Fitting a nanobody to a YgiT-type zinc finger protein

A surface that mixes hydrophobic side chains, charges and exposed backbone poses a problem of balance: a binder must cover the greasy parts while compensating the polar groups for the water they lose. The site considered here, spread over the strands, helices and loops of a bacterial YgiT-type zinc finger domain-containing protein, is such a surface. The binder is a nanobody of 116 residues.

Target sequence: MLCDICGSEGVKVRQITRTYGKGKDLLVIENIPVITCTHCGESYLTAETLHRIQQIKTNRKNLAVERPVEVASFGS

Starting nanobody: QLQLVESGGGLVQAGGSMRLSCAASGTTSLYSAGWHRQAPGKQRELVAKIEDGVIGYDDSVKGRFTISRDNTKNTVYLQMNSLKVEDTAVYYCAAEDDDDPFRTYWGQGTQVTVSS

The predicted pose of the binder on its target:
């Protein structure tokens, strides 16, 4: 697999969790594959991953499940 | 309300370079920003995006296009190198505000024409 940024071989895939919005509109997307190049050090998302994130954001009613989550405010 | 103003389009010869700019106003912070394009008779397609600091490119432009962002100017750039005739399209800036990352705002588009 070649790096999308520098073209070198040797990428690693790691999974991250991202949050979108806040309060009652908070959406958490887990297991997002992020590609990191071992040569140039850049991290990036593939076009497929970007499309999937958008799909989840626009159709969260069908694609996300509700889970309780603890929320703490830094200032309290 | 988030507003996007694009600039930098025009006519360029194949193999040439062009830089597009997108100035955002109405917010102090963008969650995501990127570029899409639409060629005649085709659907609008993603070109490049920065989402929460992580970049991504469509396969057709990787290695030739570079997206970047200047947070002090709230501006997103697309540097297009090694342009091909098939890059001819209307290019649209798209962005999402930190406070409403589920609503995408669009610019009006700028024409890029690559001649052989």
């Amino acid at each position: 697999m070649l790096c999308d940024i520098c073209g070198s071989e040797g990428v690693k895939v790691r999974q991250i969790t991202r949050t979108y919005g806040k309060g009652k509109d908070l959406l958490v997307i887990e297991n997002i594959p992020v590609i990191t190049c071992t040569h140039c050090g850049e991290s990036y998302l593939t076009a497929e991953t970007l499309h999937r994130i958008q799909q989840i954001k626009t159709n969260r009613k069908n694609l996300a499940v509700e889970r309780p989550v603890e929320v703490a405010s830094f200032g309290s | 309300q988030l507003q996007l103003v694009e600039s930098g389009g025009g006519l360029v010869q194949a193999g040439g370079s062009m830089r597009l700019s997108c100035a955002a106003s109405g917010t102090t912070s963008l969650y995501s920003a990127g570029w899409h394009r639409q060629a005649p008779g085709k659907q609008r397609e993603l070109v490049a995006k920065i989402e929460d600091g992580v970049i991504g490119y469509d396969d057709s432009v990787k290695g030739r296009f570079t997206i970047s962002r200047d947070n002090t100017k709230n501006t997103v750039y697309l540097q297009m190198n090694s342009l091909k005739v098939e890059d001819t399209a209307v290019y649209y800036c798209a962005a999402e505000d930190d406070d409403d990352p589920f609503r995408t705002y669009w610019g009006q588009g700028t024409q890029v024409t690559v001649s052989s």

All structures and binding effects described here are computed, and none has been measured. Residues are numbered sequentially along each chain, without an antibody numbering scheme.

In the starting complex, the nanobody's second binding loop, CDR2, lies against target Arg18, Tyr44 and Leu45. CDR1 reaches target Tyr20, and CDR3 meets target Tyr20, Lys22 and Lys57. Each trial mutates the current lead, the best design so far, and is judged against it.

1. With phenylalanine in place of Tyr31 and arginine in place of Tyr57, the complex is predicted to be about equally stable. In CDR1, Phe31 still rests on target Tyr20 but, lacking a hydroxyl, loses the hydrogen bond to the backbone of target Thr19. In CDR2, Arg57 trades packing against target Ile5 for a hydrogen bond to the backbone of target Asp4. The effects may be small or may cancel, and neither mutation is kept.

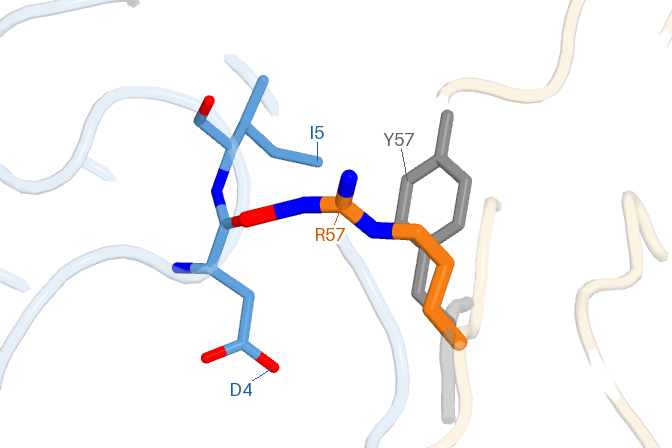
Arginine in place of Tyr57 near target Asp4 and Ile5, with the old side chain gray, the new one orange and target residues blue. Here and below, any dashes link polar atoms that lie close in one sampled model; a bond that most other predictions lack is treated as absent in the text.

2. With glutamine in place of Asp52 and tryptophan in place of Gly56, both in CDR2, predicted affinity decreases sharply. In the current lead, Asp52 forms a salt bridge with target Arg18, and Gly56 just grazes target Leu45 and Leu50. The variant cannot be placed reliably on the target, so its contacts are unknown. The lost charge or the added bulk could be responsible, and both mutations are dropped.

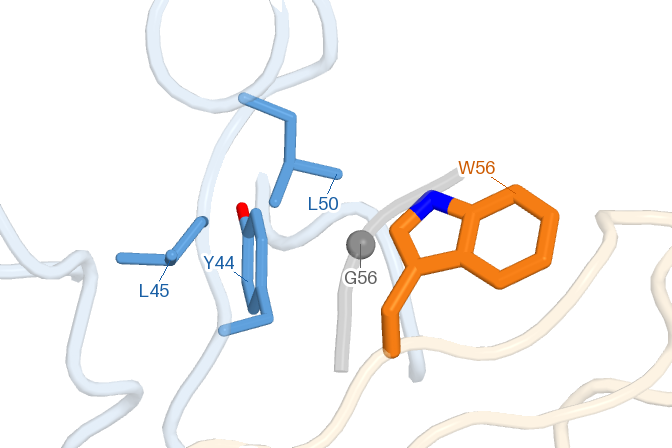
Tryptophan in place of Gly56, with target Tyr44, Leu45 and Leu50.

3. Leucine in place of Val54 shifts predicted binding strongly in the favorable direction. Valine at this CDR2 position touches target Tyr44 and Leu45. Leucine gives up the tyrosine but keeps target Leu45 and reaches target Arg18, Val34 and Ser43. Because leucine branches one carbon farther from the backbone, it probably fills space that valine leaves empty. This variant becomes the current lead.

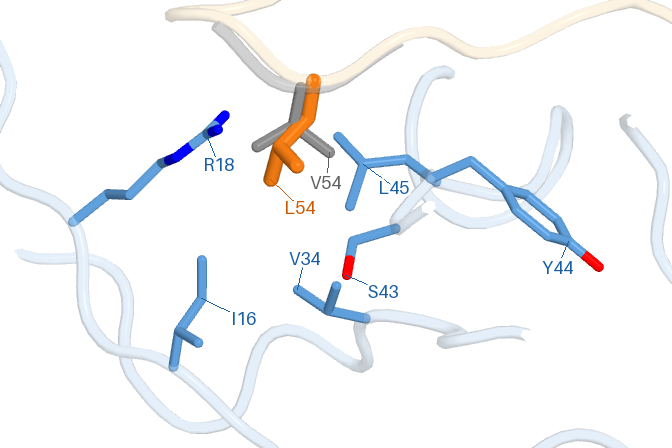
Leucine in place of Val54, with target Ile16, Arg18, Val34, Ser43, Tyr44 and Leu45.

4. One would expect the variant with asparagine in place of Gly56 to bind far more weakly than the current lead. Glycine sits lightly against target Leu45 and Leu50, whereas asparagine yields no trustworthy bound structure. This mutation stands alone, which suggests that even a modest side chain crowds the interface or disturbs a backbone shape that glycine allows. Gly56 stays.

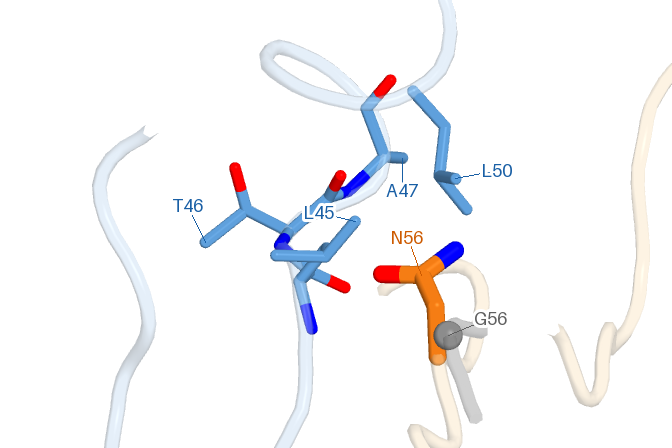
Asparagine in place of Gly56, with target Leu45, Thr46, Ala47 and Leu50.

5. Carrying phenylalanine in place of Tyr31 and leucine in place of Pro101, the nanobody is impaired in predicted binding. Phe31 keeps its contact with target Tyr20. In CDR3, Leu101 covers target Tyr20 and Gly21 as proline does, but the backbone hydrogen bond to target Lys57 disappears. Since Phe31 also appears in the neutral trial 1, suspicion falls on the loss of proline, though this pair cannot prove it. Neither is kept.

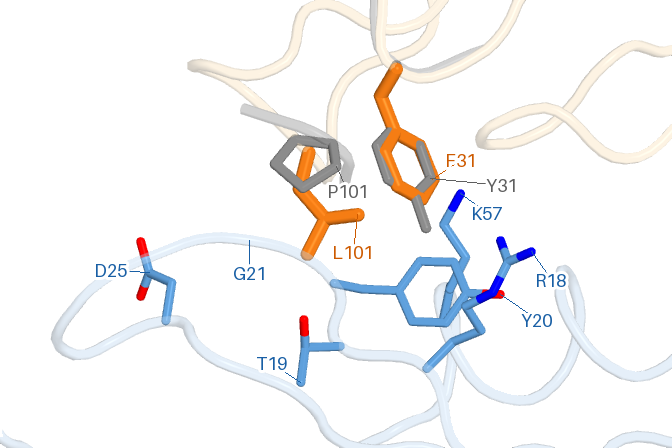
Leucine in place of Pro101 and phenylalanine in place of Tyr31, with target Thr19, Tyr20, Gly21 and Lys57.

6. Given valine in place of Leu54 and arginine in place of Thr104, binding is expected to be greatly diminished. No dependable complex emerges. Valine undoes trial 3, presumably giving up leucine's reach to target Arg18, Val34 and Ser43. Thr104 in CDR3 only brushes target Gln54, and a long, charged arginine there may add a penalty of its own. The current lead is unchanged.

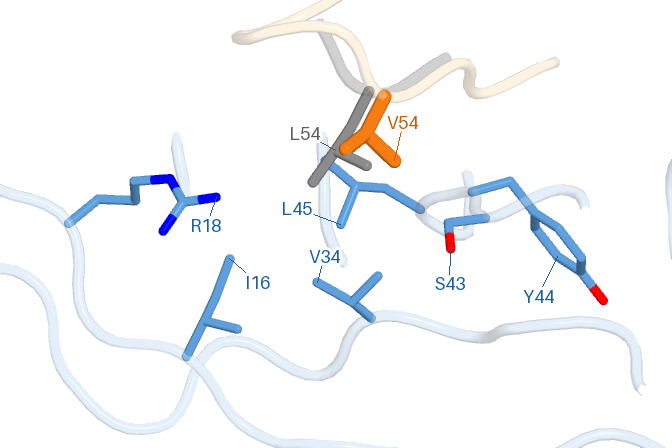
Valine in place of Leu54, with target Ile16, Arg18, Val34, Ser43, Tyr44 and Leu45.

7. With glycine in place of Asp52, the modelled complex is more stable. Aspartate lies against target Arg18, forms a salt bridge with it and hydrogen-bonds to it through the backbone. Glycine keeps only the backbone bond. A salt bridge need not repay the cost of stripping water from its charges, and glycine may also let CDR2 turn with less strain. Gly52 joins Leu54 in the current lead.

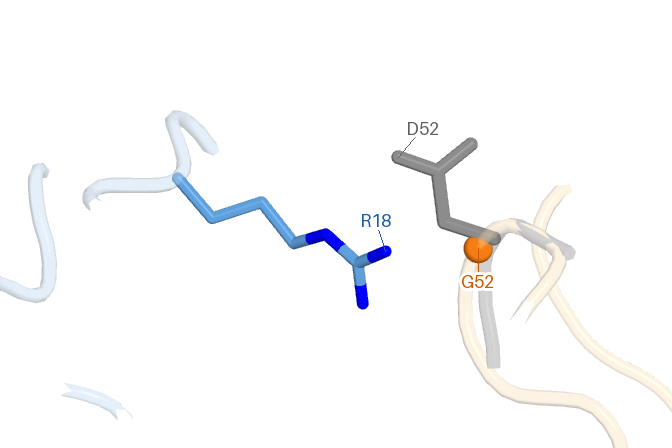
Glycine in place of Asp52, with target Arg18.

8. With tyrosine in place of Gly56, computed affinity falls steeply. The ring touches target Thr46, Ala47 and Leu50, where glycine makes almost no contact. However, binder Glu51 loses its packing against target Leu45 and Leu50, and the binder's framework Leu46 parts from target His51. The ring seems to act as a wedge, making its own contacts at its neighbors' expense. It is not kept.

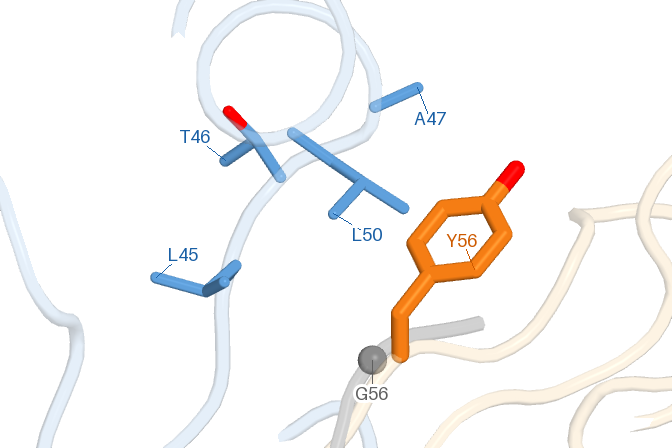
Tyrosine in place of Gly56, with target Leu45, Thr46, Ala47 and Leu50.

9. Glycine in place of Pro101 shifts predicted binding strongly in the unfavorable direction. Proline's packing against target Tyr20 and Gly21 and its backbone hydrogen bond to target Lys57 give way to glancing contact with the latter two. Proline restricts the backbone and glycine frees it, so CDR3 probably loses both contact surface and a preformed shape. Pro101 stays.

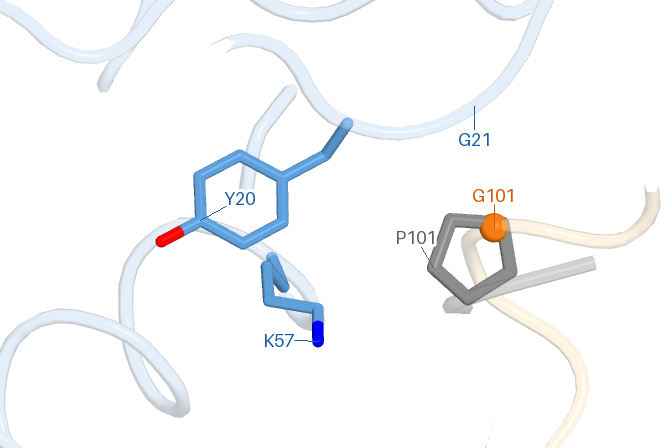
Glycine in place of Pro101, with target Tyr20, Gly21 and Lys57.

10. One would expect the variant with valine in place of Ala33 to bind about as tightly as the current lead. Neither side chain at this CDR1 position touches the target consistently. Nearby, binder Tyr31 gains a hydrogen bond to target Arg18 without evident benefit. The mutation is not carried forward.

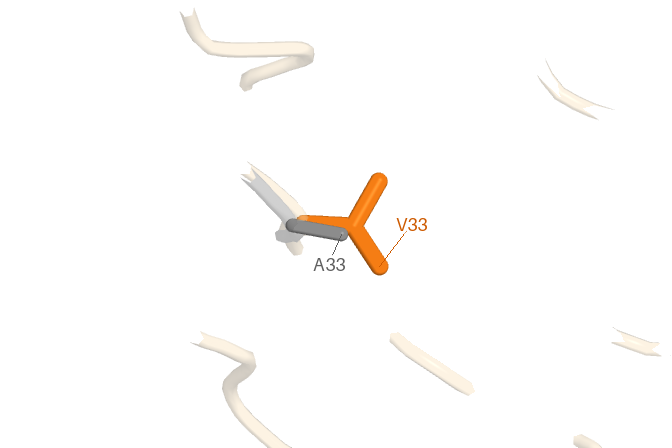
Valine in place of Ala33, with no target residue close enough to be drawn.

11. Carrying glutamate in place of Gly52, the nanobody is predicted to bind less well. Glutamate keeps the backbone hydrogen bond to target Arg18 and restores a salt bridge with it, but binder Glu51 loses contact with target Leu45 and Leu50. Together with trial 7, this suggests that an acidic side chain here costs more, in loop geometry or desolvation, than the charge pair returns. Gly52 stays.

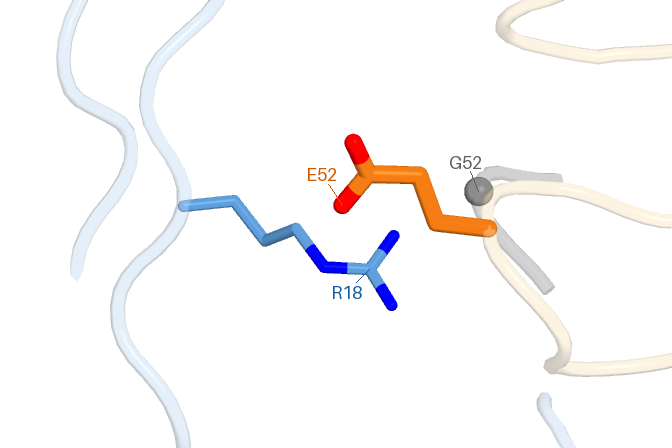
Glutamate in place of Gly52, with target Arg18.

12. Given aspartate in place of Phe102, binding is expected to be much weaker. The CDR3 phenylalanine nestles against target Tyr20, Leu27 and Lys57, whose long side chain is hydrocarbon up to its charged tip. Aspartate abandons this packing for a salt bridge with target Arg60, apparently a poor exchange for covering a hydrophobic patch. Phe102 is retained.

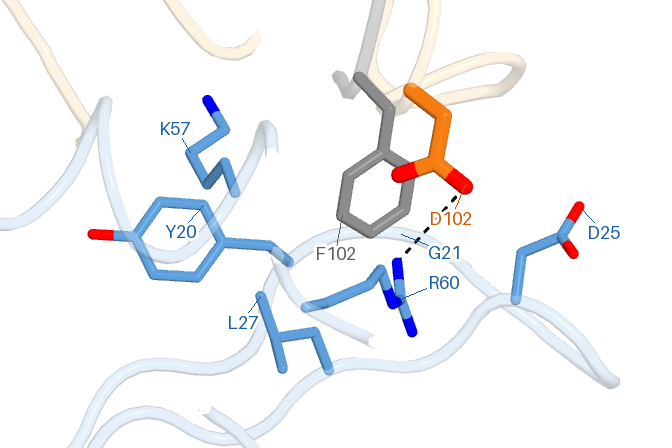
Aspartate in place of Phe102, with target Tyr20, Leu27, Lys57 and Arg60.

13. With isoleucine in place of Gly56 and aspartate in place of Phe102, the complex is predicted to be far less stable. Its geometry is too uncertain for contacts to be read. Asp102 is already damaging alone, and isoleucine plausibly crowds target Leu45 and Leu50, though its share cannot be separated. Both are discarded.

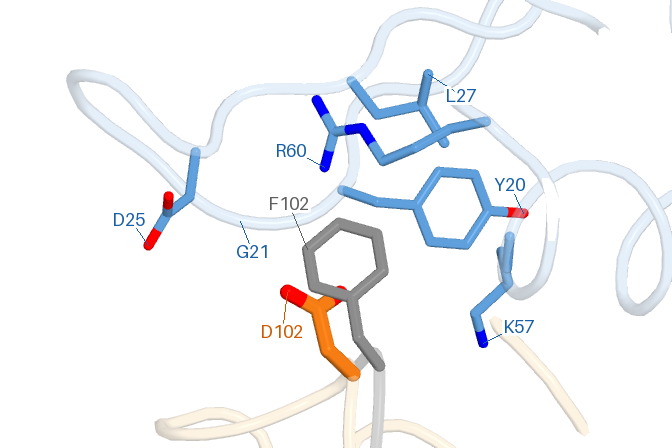
Aspartate in place of Phe102, with the variant laid onto the earlier design's pose beside target Tyr20, Leu27, Lys57 and Arg60.

14. With phenylalanine in place of Ile55, predicted affinity decreases. Both residues join the CDR2 backbone to that of target Leu45 by a hydrogen bond. The ring adds packing against target Ile5, Glu42 and Tyr44, and binder Glu51 gains a salt bridge with target Lys57. These added contacts do not explain the decline. Ile55 stays.

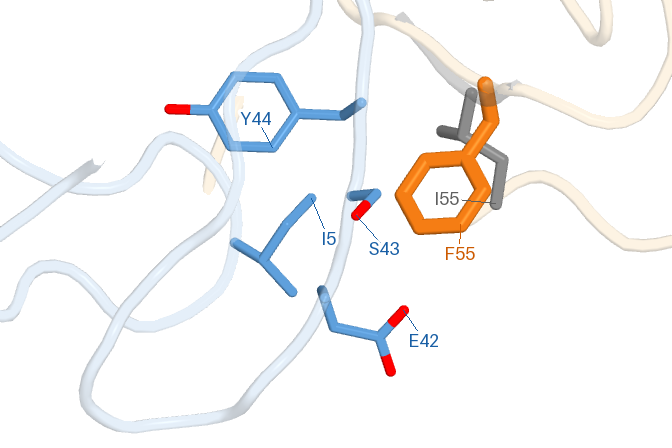
Phenylalanine in place of Ile55, with target Ile5, Glu42, Ser43 and Tyr44.

15. Glutamine in place of Glu51, together with glutamine in place of Pro101, shifts modelled binding unfavorably. In CDR2, Gln51 preserves the hydrogen bonds to target Arg18 and Tyr20 but loses touch with target Leu45. Gln101 still meets target Tyr20 and Lys57, and replaces packing on target Gly21 with a hydrogen bond to its backbone. The missing charge, the missing proline ring or both could be the cause. Neither mutation is kept.

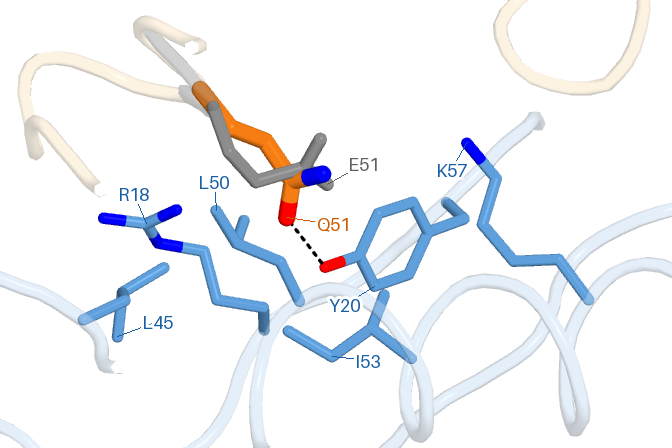
Glutamine in place of Glu51, with target Arg18, Tyr20, Leu45, Leu50, Ile53 and Lys57.

16. One would expect the variant with glutamine in place of Tyr31 and tyrosine in place of Asp98 to bind more tightly than the current lead. Gln31 rests on target Tyr20 without the hydrogen bond that Tyr31 makes to it in the lead. Position 98 in CDR3 has no lasting target contact before or after, while binder Glu96 gains a hydrogen bond to target Gln54. The benefit may be indirect, and neither mutation can claim it alone. Both are kept.

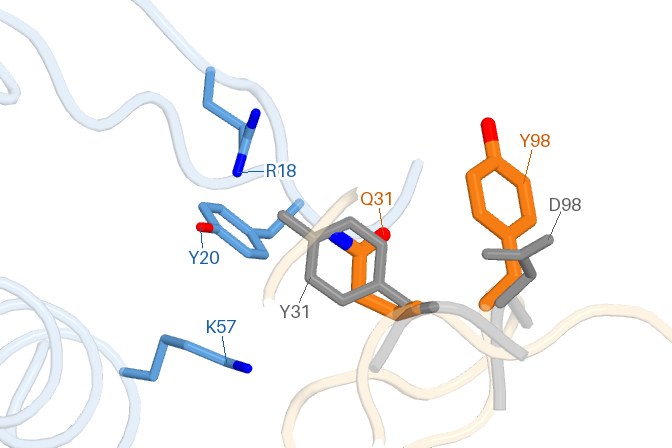
Glutamine in place of Tyr31 and tyrosine in place of Asp98, with target Arg18, Tyr20 and Lys57.

The best design overall is that of trial 16, which differs from the start by Gln31, Gly52, Leu54 and Tyr98. It is predicted to bind far better than the starting nanobody, and its interface is modelled with confidence.

Final nanobody: QLQLVESGGGLVQAGGSMRLSCAASGTTSLQSAGWHRQAPGKQRELVAKIEGGLIGYDDSVKGRFTISRDNTKNTVYLQMNSLKVEDTAVYYCAAEDYDDPFRTYWGQGTQVTVSS

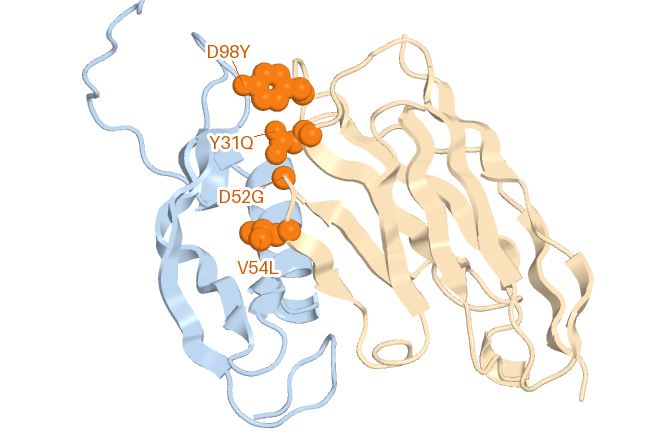
The whole final complex, with the target pale blue, the binder pale orange and the side chains that differ from the start as orange spheres.

Against this target, the predictions favor close backbone contact supported by well-fitted hydrophobic side chains. In CDR2, binder positions 51 and 52 make backbone hydrogen bonds to target Arg18, and position 55 does so to target Leu45. Binder Glu51 also hydrogen-bonds to target Tyr20 and lies against target Leu45, Leu50 and Ile53. Leucine is preferred to valine at binder position 54, isoleucine to phenylalanine at 55, and glycine to the alternatives tried at 52 and 56.

In CDR3, the predictions favor a rigid Pro101 and an aromatic Phe102 over the patch around target Tyr20 and Lys57. Binder Gln31 and Tyr98 are supported only as a pair. Salt bridges from binder Lys62, Glu96 and Asp99 to target Asp4, Lys57 and Lys22, respectively, are present but untested. The predictions argue against adding bulk at binder position 56, placing an acid at 52 or 102, or loosening the backbone at 101, even where the substitution brings a new contact.